Avd, a diversity-generating retroelement protein from Chloroflexota, posed a problem of mixed chemistry. On its largely helical surface, aromatic rings sat among arginines and aspartates, so a binder had to cover greasy patches while accommodating charged groups that prefer water.

The target sequence was: MQESPIFTRTYDLLRWLLAATRKFPREQRFVLAARVQDAAFDVQAAITAAAQDRSHTAEHLVAADVALALLRKHLLLCHDMALLSADQYRHASELTAEVGRLLGTWRKRAGGES

The starting minibinder, 89 residues long, was: MIEEIIEEIEKALEEDDPEAIAEFIEEFIENGKVEIVAEILIKNGFKSPEEFLELLKELVEDYEDDPEYFTRLAKKFLQFLLLILKNNQ

The predicted pose of the binder on its target:
């Protein structure tokens, strides 16, 4: 109860991304760094809303899924542009995958399908 | 009191002046507000209050380098903090 795994994993993802994007060149601050940061905060906001706004939990979880998908796309572009190393991209992928698995489990519970 | 901190953050989010936002964050650190919200931080995924404190110090460092970038990122972080504090009520 103290910490749901999805909140902890999403925080881990966000914290790591903040550190990684701080090392981006200055010209990326309002471009790819911002896009990665925004998408990560959007995932966090959506899962928080899903817990708080219980009458719309399923809708908020869809929003979280969309934000996570966009985050993955931005991270791939960061890797393609050499803003993230191969090791960094693999680590970011592991973090987003774990959040995605937990999000999927929550969506099943919210949908009543499990 | 958490309600007072919520109101302070809401006022800070209305600021357009990077210096005012940086001063708010510095005062948040210096006035022990991290310790006040520590339990809520841990419930919302932080490993420790010290980790959150380090994040805030890193944000303040961005102010000196690039105030506009700092302002954008700081407001994102303050919006997140506001959300988890309100969710605790």
């Amino acid at each position: 109860m103290q910490e749901s795994p999805i909140f902890t994993r999403t925080y881990d993802l966000l914290r790591w991304l903040l550190a990684a994007t701080r090392k981006f060149p200055r010209e990326q601050r309002f471009v790819l760094a911002a896009r990665v940061q925004d998408a990560a905060f959007d995932v966090q906001a959506a899962i928080t809303a899903a817990a708080q706004d219980r009458s719309h939990t399923a809708e908020h979880l869809v929003a979280a899924d969309v934000a996570l998908a966009l985050l993955r796309k931005h991270l791939l572009l960061c890797h393609d542009m050499a803003l993230l190393s191969a090791d960094q991209y693999r680590h970011a992928s592991e973090l987003t995958a774990e959040v995605g698995r937990l999000l999927g489990t929550w969506r099943k519970r919210a949908g009543g399908e499990s | 009191m958490i309600e007072e901190i919520i109101e302070e953050i809401e006022k800070a989010l209305e600021e357009d002046d990077p210096e005012a936002i940086a001063e708010f964050i510095e005062e948040f650190i210096e006035n022990g507000k991290v310790e006040i919200v520590a339990e809520i931080l841990i419930k919302n995924g932080f490993k420790s209050p010290e980790e959150f404190l380090e994040l805030l110090k890193e944000l303040v460092e961005d102010y000196e380098d690039d105030p506009e970038y700092f302002t954008r990122l700081a407001k994102k972080f303050l919006q997140f903090l506001l959300l988890i504090l309100k969710n605790n009520q």

The binder's fourth helix and neighbouring loops faced the target's Tyr11, Asp12 and several arginines, while its fifth helix ran from target Phe30 past Phe41 to Thr48. Each candidate added mutations to the incumbent, the best binder so far. All structures and outcomes here came from computation, not experiment.

## Candidate 1: Tyr69, Phe77 and Asn87

Given Tyr69 to Ala, Phe77 to Tyr and Asn87 to Gln, the binder was predicted to bind far worse. On the fifth helix, Tyr69 had rested on target Arg29 and Phe30 and hydrogen-bonded to Gln37, while Phe77 grazed target Phe41 and Asn87 met target Thr48. Losing the tyrosine ring was a plausible cause, but no reliable complex emerged and the mutations could not be separated.

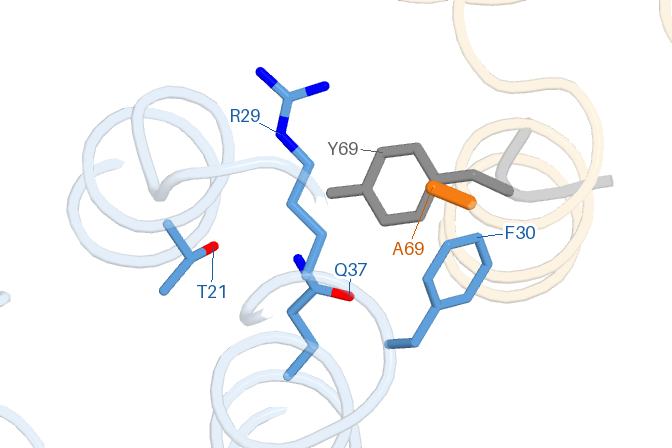
Tyr69 to Ala, with the old side chain gray, the new one orange and target residues, including Arg29, Phe30 and Gln37, blue. Here and below, any dashes link polar atoms that lie close in one sampled model; a bond that most other predictions lack is treated as absent in the text.

## Candidate 2: Lys76 and Phe80

What Lys76 to Trp and Phe80 to Tyr did to predicted binding was weaken it. Both original residues had touched target Phe41, and the lysine had paired with target Asp38. The new arrangement was uncertain, though lost charge or added bulk could have been responsible.

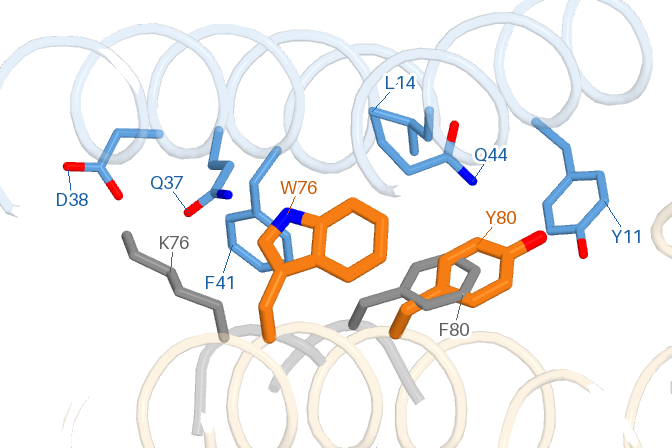
Lys76 to Trp and Phe80 to Tyr near target Asp38, Phe41 and Gln44.

## Candidate 3: Arg72 and Lys86

Introducing Arg72 to Gly and Lys86 to Met brought a decline in computed binding. Arg72 had covered target Phe30 and Ala34 and formed a salt bridge with Asp38. Glycine kept none of this, and it also tends to destabilize helices. Position 86 had no lasting contact either way, making 72 the likelier cause.

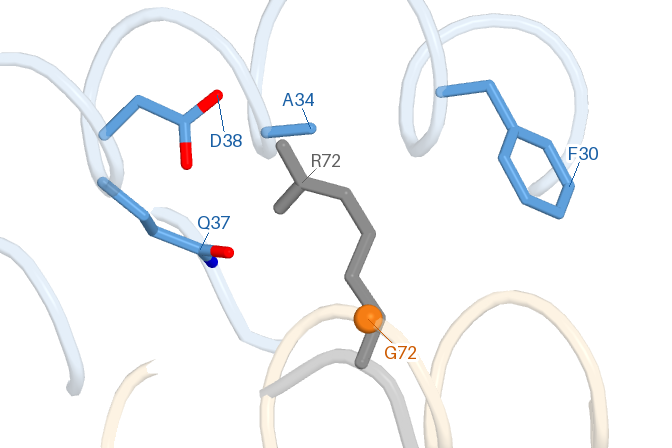
Arg72 to Gly beside target Phe30, Ala34 and Asp38.

## Candidate 4: Tyr69

With Tyr69 to Gly alone, the binder was expected to bind less readily. It could not be placed confidently on the target. The tyrosine's packing against target Arg29 and Phe30 probably mattered, although a more flexible helix may have contributed too.

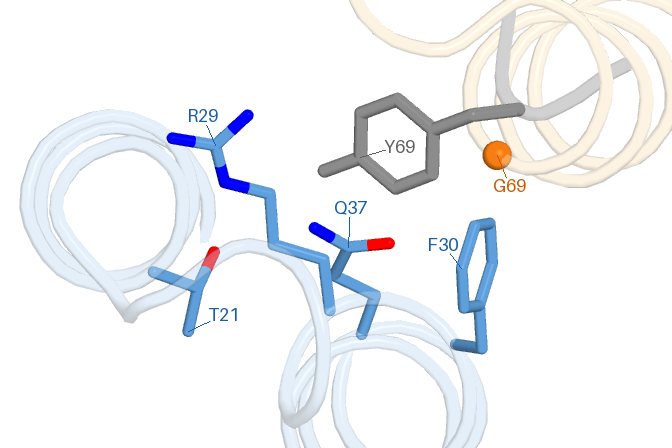
Tyr69 to Gly beside target Arg29, Phe30 and Gln37.

## Candidate 5: Lys43

The binder was altered by Lys43 to Asn, and its modelled grip stayed about the same. Neither residue at this third-helix position held on to the target. Elsewhere, binder Glu58 lost a backbone hydrogen bond with target Arg22 and binder Leu73 left target Gln37, at no evident cost. The mutation was not kept.

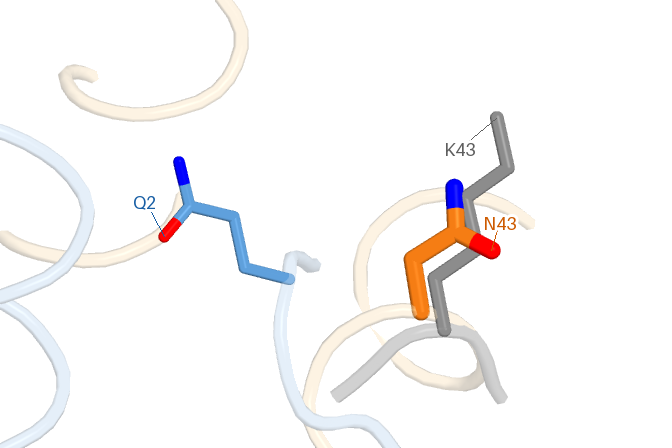
Lys43 to Asn, shown with target Gln2.

## Candidate 6: Leu55

With Leu55 to Pro engineered in, the binder was predicted to be an essentially unchanged partner. Leucine had touched target Tyr11 and Arg15 from the fourth helix, whereas proline reached only Arg15. Salt bridges to target Asp12 and Arg15 also disappeared. Those losses, and proline's poor fit to helices, left the tolerance unexplained.

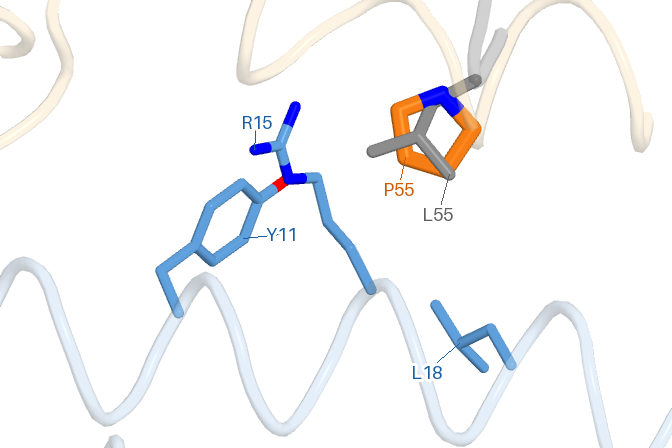
Leu55 to Pro near target Tyr11, Arg15 and Leu18.

## Candidate 7: Glu68

Given Glu68 to Leu, the binder was expected to bind much as before. Glutamate had leaned on target Phe30, while leucine only brushed it. A greasier side chain apparently offered little without close packing against the ring.

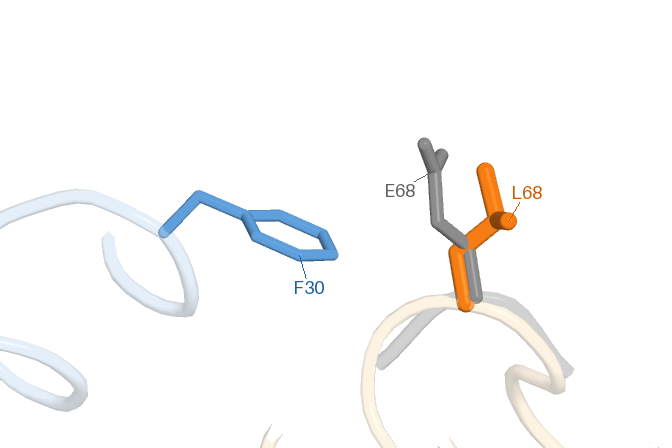
Glu68 to Leu beside target Phe30.

## Candidate 8: Asp66

The effect of Asp66 to Glu was to weaken computed binding. Both acids formed salt bridges from this loop to target Arg26 and Arg29, but the binder lost contacts elsewhere with target Tyr11, Asp12 and Arg15. Accommodating the extra methylene may have shifted the binder, suggesting that length mattered as well as charge.

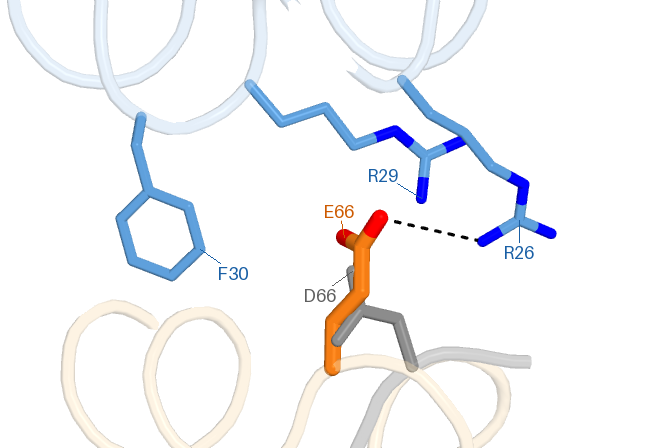
Asp66 to Glu beside target Arg26, Arg29 and Phe30.

## Candidate 9: Lys47

Introducing Lys47 to Arg produced no real shift in predicted binding. This loop position kept its salt bridge with target Asp12, but arginine also came near the positive charge of target Arg9. Either base seemed serviceable, and the starting design remained the incumbent.

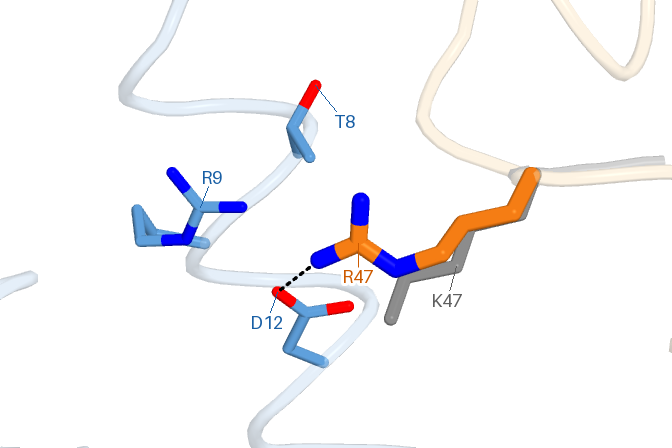
Lys47 to Arg near target Thr8, Arg9 and Asp12.

## Candidate 10: Arg72, Lys76 and Phe80

Carrying Arg72 to Lys, Lys76 to Ala and Phe80 to Tyr, the binder was predicted to bind far less readily. Arg72 and Lys76 had both paired with target Asp38, and Phe80 had lain against target Phe41 and Gln44. Disturbing charge pairing and ring packing together may have been too much, though no dependable structure showed how.

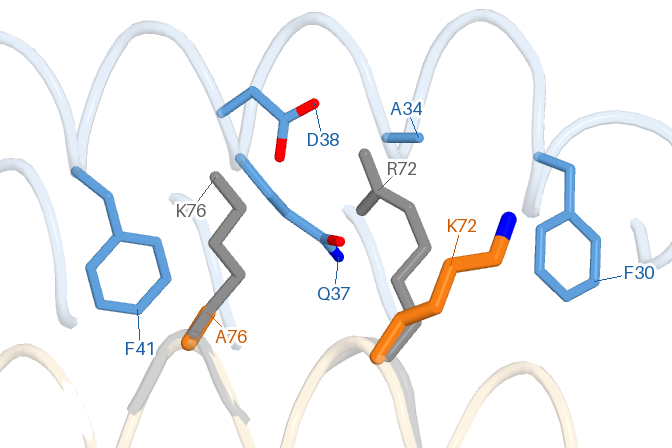
Arg72 to Lys and Lys76 to Ala, laid onto the earlier design's pose near target Phe30, Asp38 and Phe41.

## Candidate 11: Asp17, Tyr69 and Phe80

The binder was altered by Asp17 to Ser, Tyr69 to Phe and Phe80 to Leu, leaving its computed grip about as it was. Phe69 still covered target Arg29 and Phe30 without the hydrogen bond to Gln37, suggesting that the ring mattered more than its hydroxyl. Leu80 retained contact with target Phe41 and Gln44, and loop position 17 stayed out of the interface. None was carried forward.

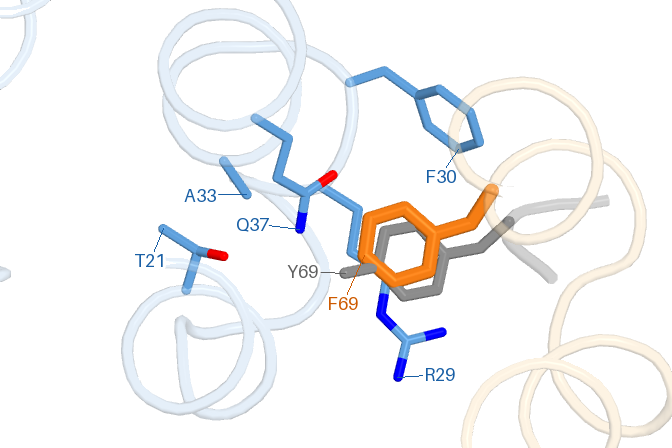
Tyr69 to Phe beside target Arg29, Phe30 and Gln37.

## Candidate 12: Leu55 and Asp65

Engineering in Leu55 to His and Asp65 to Asn made the binder a looser predicted partner, with no trustworthy placement. Leu55 had touched target Tyr11 and Arg15, and Asp65 had paired with target Arg26 and Arg29. Since position 55 had tolerated proline, the lost negative charge was the stronger suspect, though histidine could not be cleared.

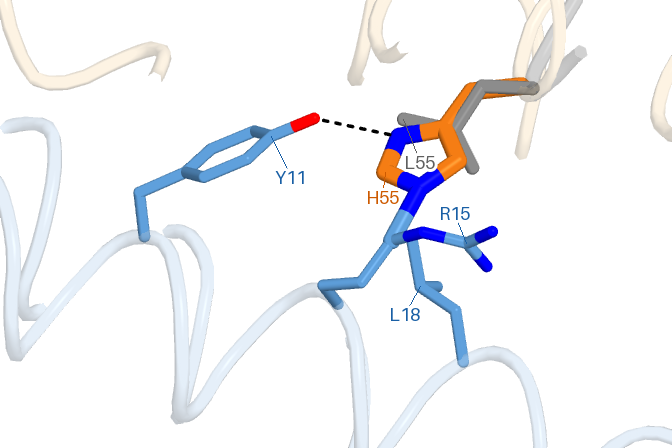
Leu55 to His near target Tyr11, Arg15 and Leu18.

## Candidate 13: Ile42, Asp65 and Lys76

Given Ile42 to Val, Asp65 to Pro and Lys76 to Leu, the binder was expected to bind worse. Ile42 had made no persistent contact, but the other mutations removed charges that had met target Arg26, Arg29 and Asp38. Those losses offered a plausible explanation, although the new complex was too uncertain to inspect.

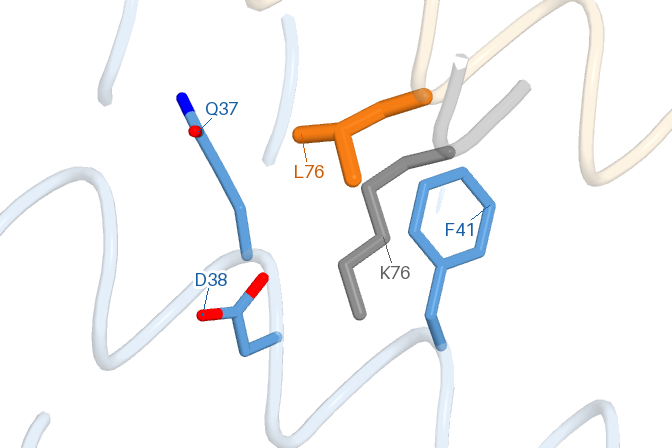
Lys76 to Leu near target Gln37, Asp38 and Phe41.

## Candidate 14: Phe46 and Phe80

What Phe46 to Leu and Phe80 to Leu did to modelled binding was strengthen it. The leucines kept the rings' partners: target Tyr11 for loop position 46, and target Phe41 and Gln44 for position 80. Binder Leu73 moved its contact from target Gln37 to Phe41, perhaps a better hydrophobic match. Leu80 had already appeared in a neutral candidate, hinting at a role for Leu46 without isolating it. This became the incumbent.

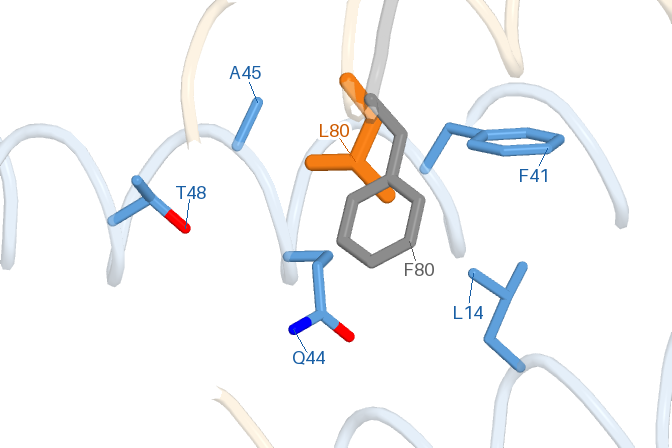
Phe80 to Leu near target Leu14, Phe41 and Gln44.

## Candidate 15: Gly45 and Arg72

Introducing Gly45 to Met and Arg72 to Leu brought a steep decline in predicted binding, with no convincing complex. Gly45 had skimmed target Phe7, Thr8 and Tyr11 from a loop, where methionine may have lacked room. Leucine, meanwhile, could not replace arginine's salt bridge with target Asp38. Either change could have hurt.

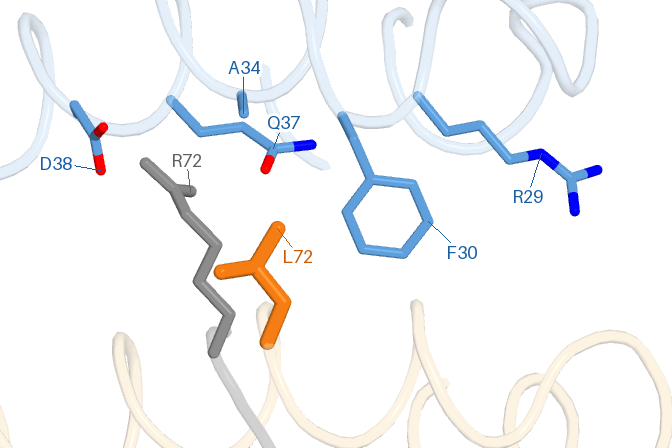
Arg72 to Leu beside target Phe30, Ala34 and Asp38.

## Candidate 16: Tyr69, Leu83 and Asn87

With Tyr69 to Phe, Leu83 to Ala and Asn87 to Ala, the binder was expected to bind less readily. Phe69 kept tyrosine's neighbours but not its hydrogen bond, and Ala87 still touched target Gln52. Ala83, however, fell short of target Ala45 and Thr48, which leucine had covered. That missing packing seemed the likeliest cause.

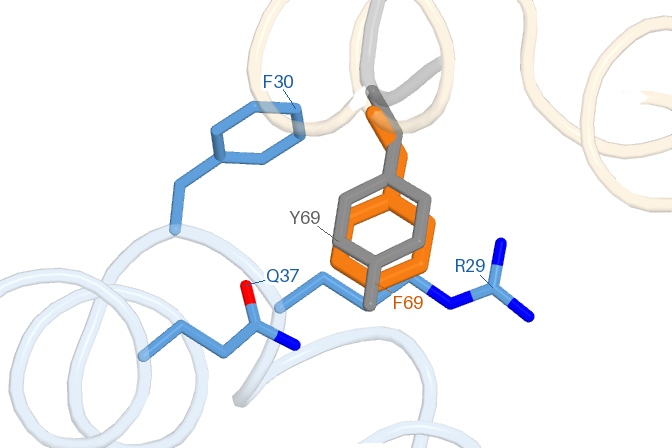
Tyr69 to Phe with target Arg29, Phe30 and Gln37.

## Candidate 17: Leu55, Leu80 and Asn87

The binder was altered by Leu55 to Ile, Leu80 to Phe and Asn87 to Lys, and its predicted grip tightened greatly. The restored Phe80 reached target Tyr11 and Leu14 as well as Phe41 and Gln44. The long Lys87 added target Phe7 and Thr48 to the existing Gln52 contact. Ile55 stayed on target Arg15, while binder Glu51 gained a hydrogen bond to target Tyr11. Broader packing probably helped, though no single mutation could claim the gain. All three passed into the new incumbent.

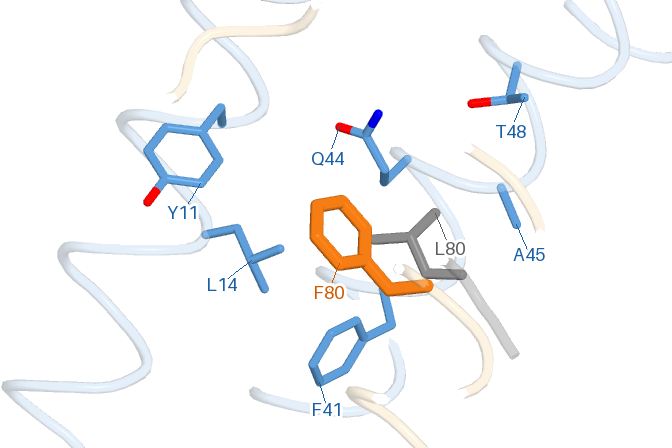
Leu80 to Phe among target Tyr11, Leu14, Phe41 and Gln44.

## Candidate 18: Arg72

With Arg72 to His engineered in, the binder became a tighter predicted partner. Arginine had paired with target Asp38 but also sat near target Arg35. Histidine stayed against target Phe30 and both packed against and hydrogen-bonded to Asp38, perhaps preserving a polar partnership with less repulsion. Binder Lys76 traded its salt bridge with target Asp38 for packing, and binder Leu73 regained target Phe41. The mutation was kept.

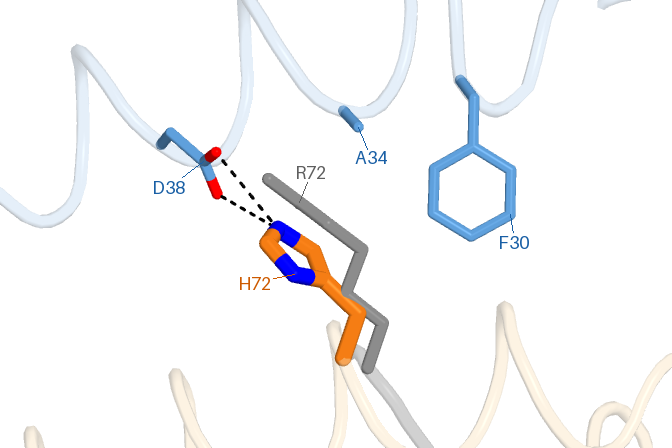
Arg72 to His beside target Phe30, Ala34 and Asp38.

## What Avd wanted from a binder

Candidate 18 was the best overall, predicted to bind far better than the start through a confidently modelled interface. It carried Phe46 to Leu, Leu55 to Ile, Arg72 to His and Asn87 to Lys.

Its sequence was: MIEEIIEEIEKALEEDDPEAIAEFIEEFIENGKVEIVAEILIKNGLKSPEEFLEILKELVEDYEDDPEYFTHLAKKFLQFLLLILKKNQ

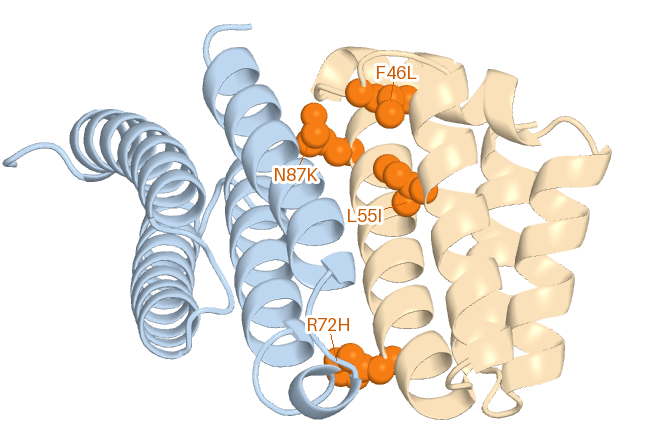
The final complex, with the target pale blue, the binder pale orange and side chains that differ from the start as orange spheres.

The predictions favored acids facing the target's arginines. Binder Glu51, Glu54 and Glu58 met target Arg15, and binder Glu61 and Asp62 met target Arg22. Aspartates at binder positions 65 and 66 served the target's Arg26 and Arg29 patch. A base at binder position 47 complemented target Asp12, and the best design had aliphatic residues at 46 and 55, though neither was tested alone.

Along the binder's fifth helix, they favored an aromatic ring at 69, histidine at 72 to meet both target Phe30 and Asp38, and lysine at 76. Farther along, the preferred combination was phenylalanine at 80, leucine at 83 and a long lysine at 87. They argued against removing the ring at 69 or lengthening the acid at 66. Less certainly, because the mutations came in groups, they also warned against neutralizing 65 or 76, shrinking 83, enlarging 45, or leaving 72 without a polar side chain for target Asp38.